The surface we are looking at belongs to RecQ-mediated genome instability protein 2. It combines strands bearing tryptophan, methionine, valine and lysine with a proline-rich loop and a helical stretch carrying acidic side chains.

The target's sequence is: MAGEPRSPPVKVLAAQLRQCRRAAGGPWLLGREEAGKGPLAVPVVWMQGTVLAVEAGGARGGSARLQDESGPFTVLGVERVPKGRPCLSAGKYVMVMGLVHSCSPEPILQAVKMTDLSDNPIHRSMWSFEVEDLHRNIS

Our first working design is a helical minibinder of 72 residues: MSKKEVEELLKKPRLSYKDQKKLWAAYEERMEEYEEEEKKLKKKGEKSSKKKEELEDEIDKILDSIAKYPNQ

This is the structural model for those sequences.
Amino acid sequence: MAGEPRSPPVKVLAAQLRQCRRAAGGPWLLGREEAGKGPLAVPVVWMQGTVLAVEAGGARGGSARLQDESGPFTVLGVERVPKGRPCLSAGKYVMVMGLVHSCSPEPILQAVKMTDLSDNPIHRSMWSFEVEDLHRNIS
Amino acid sequence: MSKKEVEELLKKPRLSYKDQKKLWAAYEERMEEYEEEEKKLKKKGEKSSKKKEELEDEIDKILDSIAKYPNQ
Repeated sequence: MAGEPRSPPVKVLAAQLRQCRRAAGGPWLLGREEAGKGPLAVPVVWMQGTVLAVEAGGARGGSARLQDESGPFTVLGVERVPKGRPCLSAGKYVMVMGLVHSCSPEPILQAVKMTDLSDNPIHRSMWSFEVEDLHRNIS
Repeated sequence: MSKKEVEELLKKPRLSYKDQKKLWAAYEERMEEYEEEEKKLKKKGEKSSKKKEELEDEIDKILDSIAKYPNQ
């Protein structure tokens, strides 16, 4: 069922996505046993990371490999984001909203929106807390 | 969801989870319109239009608002 809106994007770290499982016919599920909650569907996510490399072109509209505090992830279709992509280059810190394409061995997202956050270092320092806070408030 | 209804949600200092779901649905509607406009422009050999630019602006505003919600 392509294109069905279900829930707002979930903030996650790369390591969390690597552990997600896909239900038959369903979305990727993030386990939350440590919080005493049932699994959380994560078809669309917010992630942040430092750009490690950018590859132009290709069948999927360009790509970038990023890294958060927990590990690397890949973002496809970076050239297809509306109003163009932000200026991507190695070392920039960016926020990515993406559709989860696959989770293992390394998460792969299809880009929906990208935002350059390099101008304020507090974004990087707060990201893990923002992820934790969101997960605590989602039922 | 109309542009006016989106603008009303964007004015709120905090968005409930229900508000976020409404904005996400509006985003998906705008993306469908955006993709259709791109197809039309490609058929005409054009790169942009006023409609495409307006949709891009709306989409950016919606996504920025949703991105701020995580602390509700």

Every structure here is predicted, and every binding outcome is inferred from those structures, never measured.

## Candidate 1

We begin with M31→S in the binder's second helix and D60→E in its third. Predicted affinity holds about level. One mutation trims a hydrophobic side chain and the other lengthens an acid, but neither version of the binder can be placed reliably on the target. We keep the starting sequence.

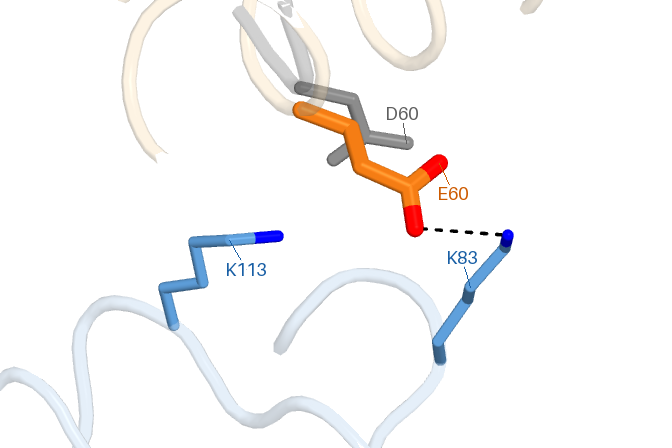
Binder mutation D60→E is shown with target K83 and K113, with the old side chain gray, the new one orange and target residues blue. In every panel, a dashed line is a polar contact in that particular model; the text follows the consensus of the predictions, so the two can differ.

## Candidate 2

With E56→D and D60→Y in the binder's third helix, predicted affinity falls. One acid shortens and another becomes an aromatic ring. Without a dependable docking arrangement we cannot blame either, and both are dropped.

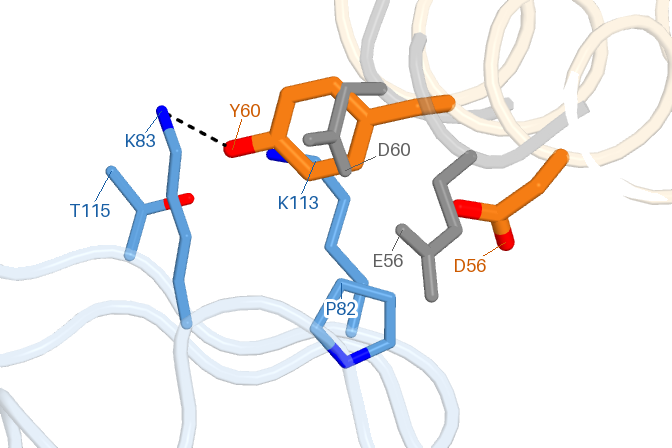
Binder mutations D60→Y and E56→D appear with target P82, K83, K113 and T115.

## Candidate 3

Next come Y34→L in the binder's second helix and A67→P in its third, and predicted affinity hardly moves. This time contacts can be read: the proline rests against target W46 and M95, a plausible home for a nonpolar ring, while the leucine finds no lasting partner. The working design stays as it is.

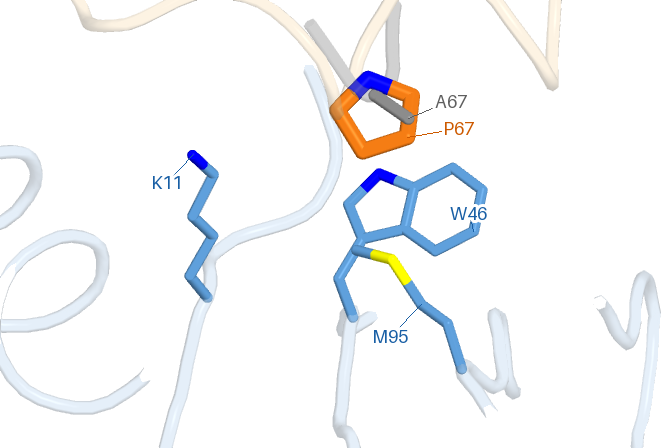
Binder mutation A67→P is drawn with target K11, W46 and M95.

## Candidate 4

On its own, E56→I in the binder's third helix leaves predicted affinity much the same. A branched hydrocarbon replaces an acid, yet the binder's placement remains uncertain, and we do not adopt it here.

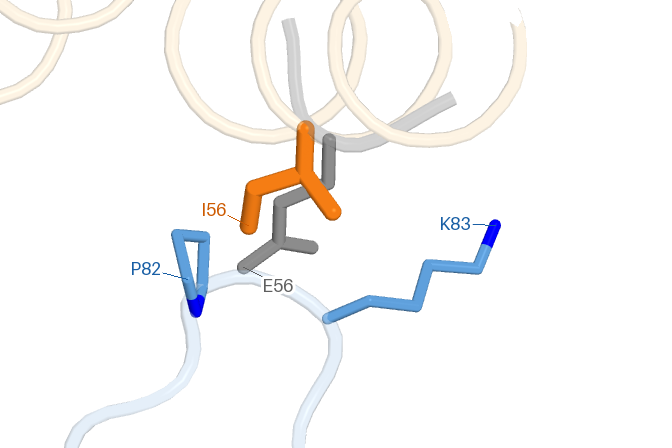
Binder mutation E56→I is shown with target P82 and K83.

## Candidate 5

The binder's third helix takes D60→R and A67→Y, and predicted affinity falls. A charge reversal arrives together with a much larger side chain, and there are no trustworthy contacts to separate their effects. Neither is kept.

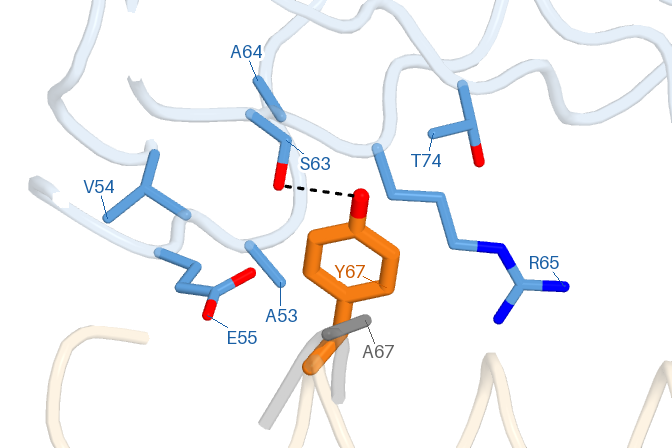
Binder mutation A67→Y appears with target A53, V54, E55 and R65, with the old binder overlaid on the new pose.

## Candidate 6

Now we try W24→H and E28→N in the binder's second helix. Predicted affinity is essentially unchanged, so we pass over both. A ring shrinks and a charge disappears, but a binder with no settled position tells us little about whether either matters.

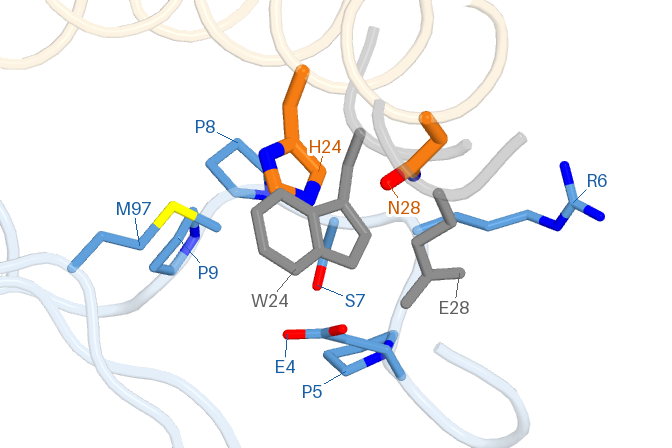
Binder mutations W24→H and E28→N are drawn with target residues E4 through P9 and M97.

## Candidate 7

A67→R, in the binder's third helix, makes no real difference to predicted affinity. Exchanging a methyl group for a long, positive side chain leaves the docking unresolved, and the alanine stays.

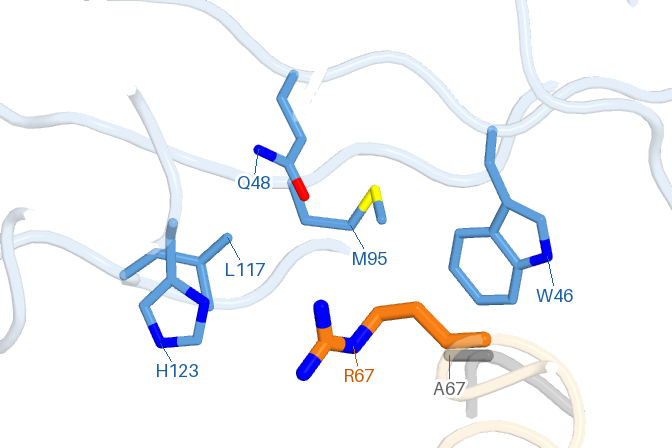
Binder mutation A67→R is shown with target W46, Q48, M95, L117 and H123.

## Candidate 8

In the binder's terminal loop, N71→Q and Q72→R leave predicted affinity flat. The longer amide and added positive charge bring no well-defined interface, so the original tail remains.

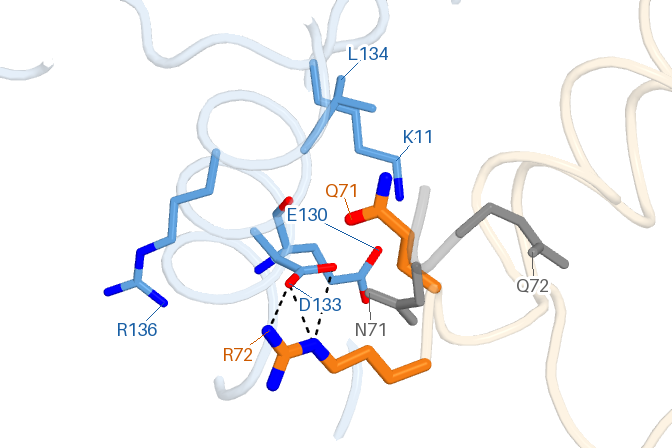
Binder mutations N71→Q and Q72→R appear with target K11, E130, D133, L134 and R136.

## Candidate 9

Pairing A25→S in the binder's second helix with L63→M in its third, we find predicted affinity steady. These are mild changes, an added hydroxyl and a more flexible hydrophobic chain. The binder still has no clear seat, and we keep neither.

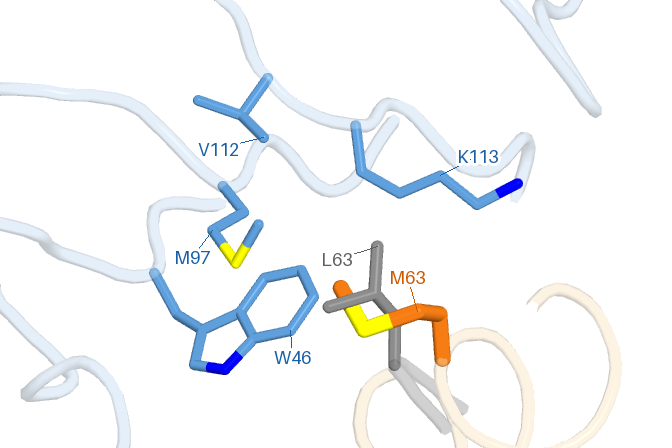
Binder mutation L63→M is drawn with target W46, M97, V112 and K113.

## Candidate 10

Here the binder receives E28→I in its second helix and L63→E in its third. Predicted affinity stays about where it was. One helix loses an acid and the other gains one, with no reliable contacts before or after. The pair is set aside.

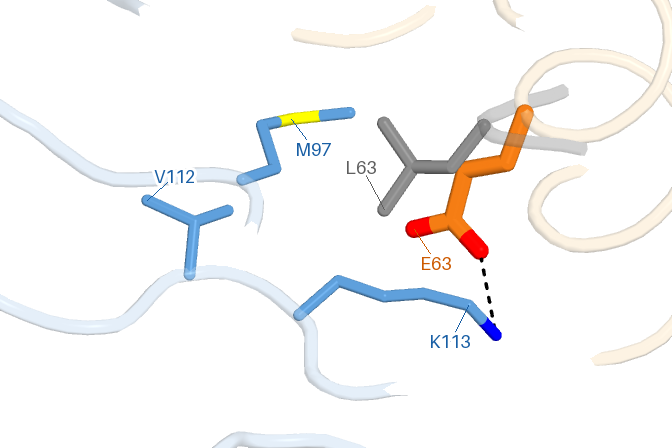
Binder mutation L63→E is shown with target M97, V112 and K113.

## Candidate 11

Taken alone, L63→E in the binder's third helix leaves predicted affinity level, with the placement still in doubt. That suggests the previous pair was not hiding large, opposing effects. We continue with the starting sequence.

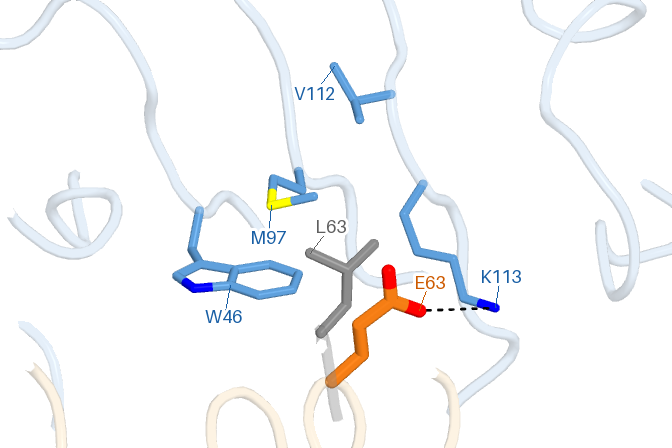
Binder mutation L63→E appears with target W46, M97, V112 and K113.

## Candidate 12

With K21→M and Y27→L in the binder's second helix, predicted affinity falls. Both make the helix less polar, removing a charge and a phenol ring, but the modelled complexes are too uncertain to say why it suffers. We discard them.

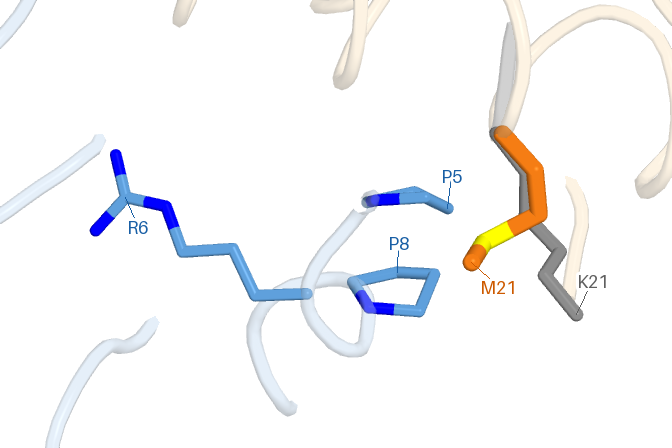
Binder mutation K21→M is drawn with target P5, R6 and P8, with the old binder superimposed on the new pose.

## Candidate 13

The mutation is Q20→K, in the binder's second helix, and predicted affinity rises sharply. The binder now takes a definite position on the target. Yet the lysine, which replaces a neutral amide, only grazes target P8, so its own contact does not explain the gain. Perhaps the added charge favors this orientation indirectly. This becomes the working design.

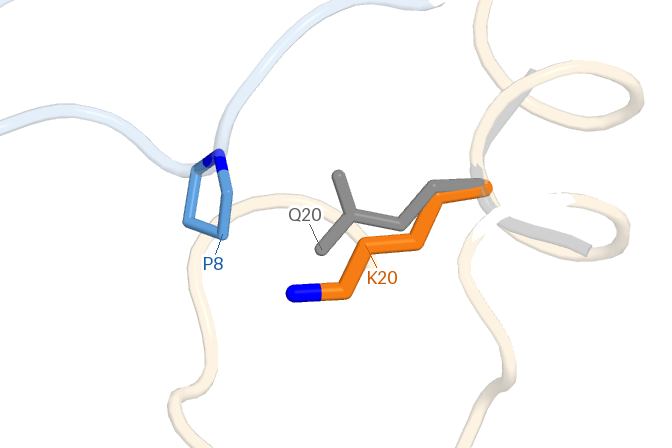
Binder mutation Q20→K is shown with target P8, with the old binder overlaid on the new pose.

## Candidate 14

To that binder we add D19→E in the second helix and E56→I in the third. Predicted affinity rises. Neither acid at position 19 keeps in touch with the target. At 56, the glutamate lies against target P82 and K83, whereas the isoleucine meets only K83, possibly suiting the hydrocarbon part of that lysine.

The whole binder also shifts. Its Y17 gains contact with target P8, L134 and I138, while its Y27 leaves target V112 and its M31 and Y34 leave target P82. Since E56→I made no difference earlier, the gain may depend on binder K20, on D19→E or on the combination. Both mutations are carried forward.

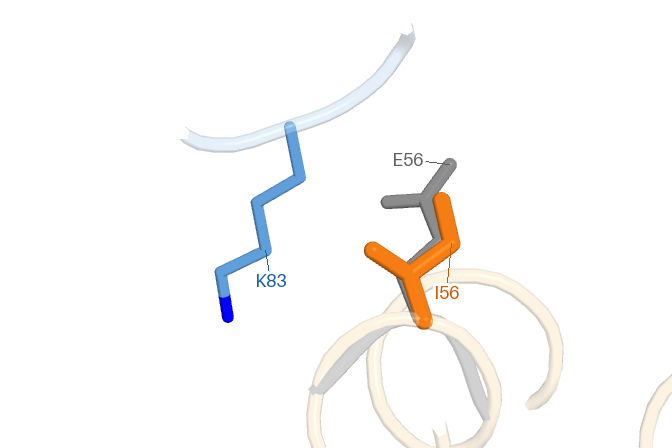
Binder mutation E56→I appears with target K83, with the old binder superimposed on the new pose.

## Candidate 15

E35→K in the binder's second helix comes with A67→G in its third, and predicted affinity rises. Position 35 has no persistent target contact with either charge. Glycine at 67 keeps the backbone hydrogen bond to target K11 but gives up alanine's contact with target W46 and M95. Elsewhere, binder Q72 reaches target N137, while binder Y17 and L63 part from target I138 and W46, respectively.

Glycine's flexibility may help the nearby tail settle, though we cannot separate that from the charge reversal. Both join the working design.

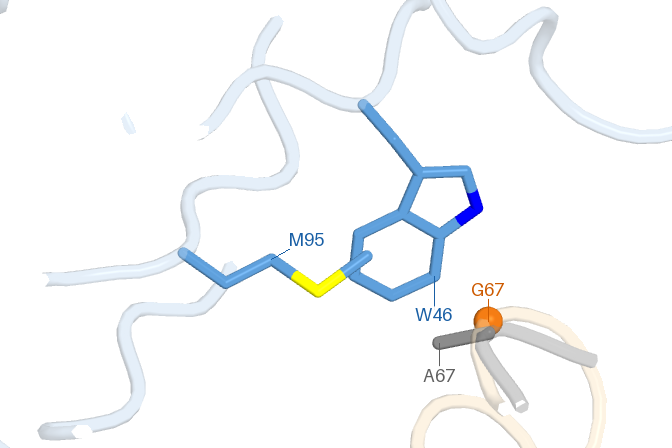
Binder mutation A67→G is drawn with target W46 and M95.

## Candidate 16

When K47→S is made in the loop between the binder's second and third helices, predicted affinity falls. Neither residue holds on to the target, so the effect appears indirect. Binder N71 loses its hydrogen bonds to target K11, D133 and the backbone of E130, and binder K20 comes close to the similarly positive target K11. New contacts, binder Y17 with target I138 and binder Y69 with target D133, apparently do not compensate. We keep the lysine.

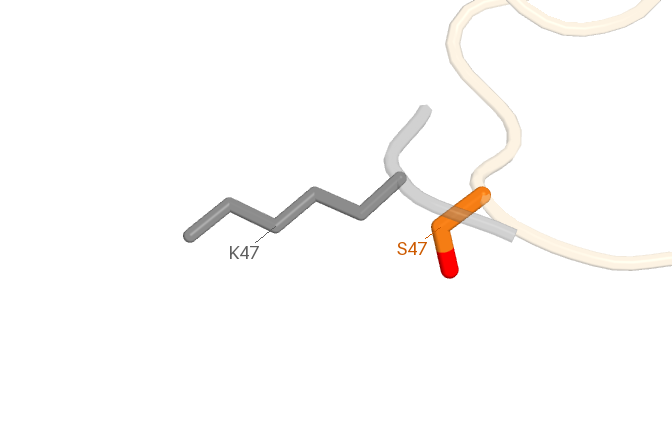
Binder mutation K47→S is shown with no target residue near enough to draw.

## Candidate 17

We put D57→E and G67→F into the binder's third helix, and predicted affinity falls steeply. In the working design, D57 forms a salt bridge with target K83, and G67 has its backbone bond to target K11. Afterwards the binder has no reliable placement at all. The ring may crowd the interface, or the longer acid may upset the salt bridge. Both are rejected.

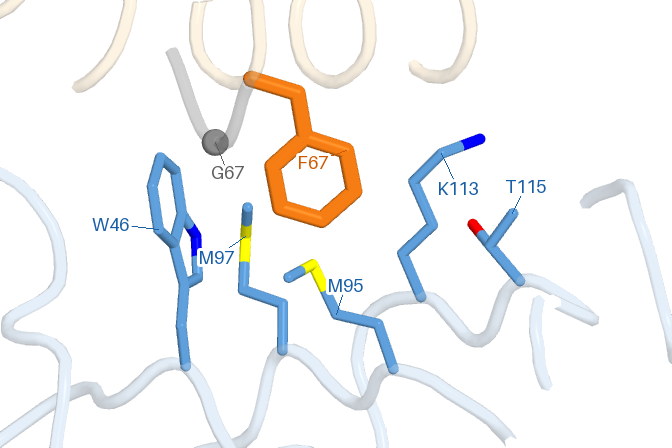
Binder mutation G67→F appears with target W46, M95, M97, K113 and T115.

## What the target wants

The best design is candidate 15, which carries D19→E, Q20→K, E35→K, E56→I and A67→G. Its predicted affinity is far above that of the start, and its modelled interface is well defined.

Its sequence is: MSKKEVEELLKKPRLSYKEKKKLWAAYEERMEEYKEEEKKLKKKGEKSSKKKEELIDEIDKILDSIGKYPNQ

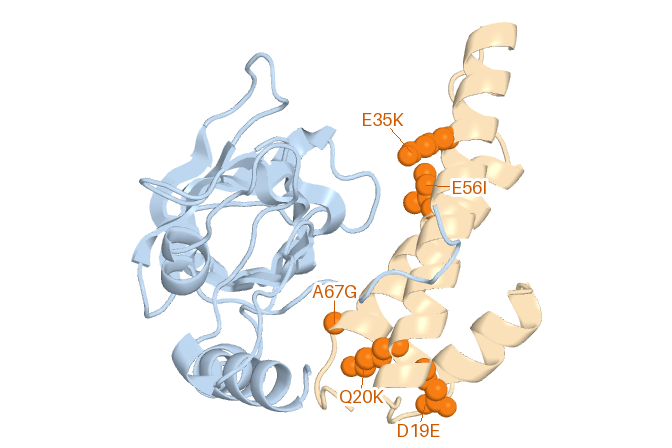
The whole final complex shows the target in pale blue and the binder in pale orange, with side chains that differ from the start as orange spheres.

The predictions favor a second helix that covers the target's proline-rich loop with rings and long side chains. Binder Y17 and K21 lie against target P8. Binder W24 spans target R6 through P9 and M97 and hydrogen bonds to the backbone of target S7, while the acidic binder E28 pairs with target R6. Lysine at binder position 20 is the only mutation shown to raise predicted affinity alone, although its contacts do not tell us why.

On the third helix, the predictions favor acids and hydrophobic groups around the target's lysines. Binder D57 forms a salt bridge with target K83, and binder D60 and D64 do so with target K113. Binder I56 leans on target K83, and binder L63 on target M97 and K113.

Toward the tail, binder G67 offers its backbone to target K11, and the amide-bearing binder N71 bonds to target K11, D133 and the E130 backbone. Binder Y69 covers target M126 and E130, and binder Q72 touches target N137. Most of these preferences are read from the modelled interface rather than tested one at a time.

The predictions argue against serine at binder position 47. They also disfavor aromatic rings at 67, tyrosine or arginine at 60, glutamate at 57, aspartate at 56, and K21→M with Y27→L, although each of those was tried only as part of a pair.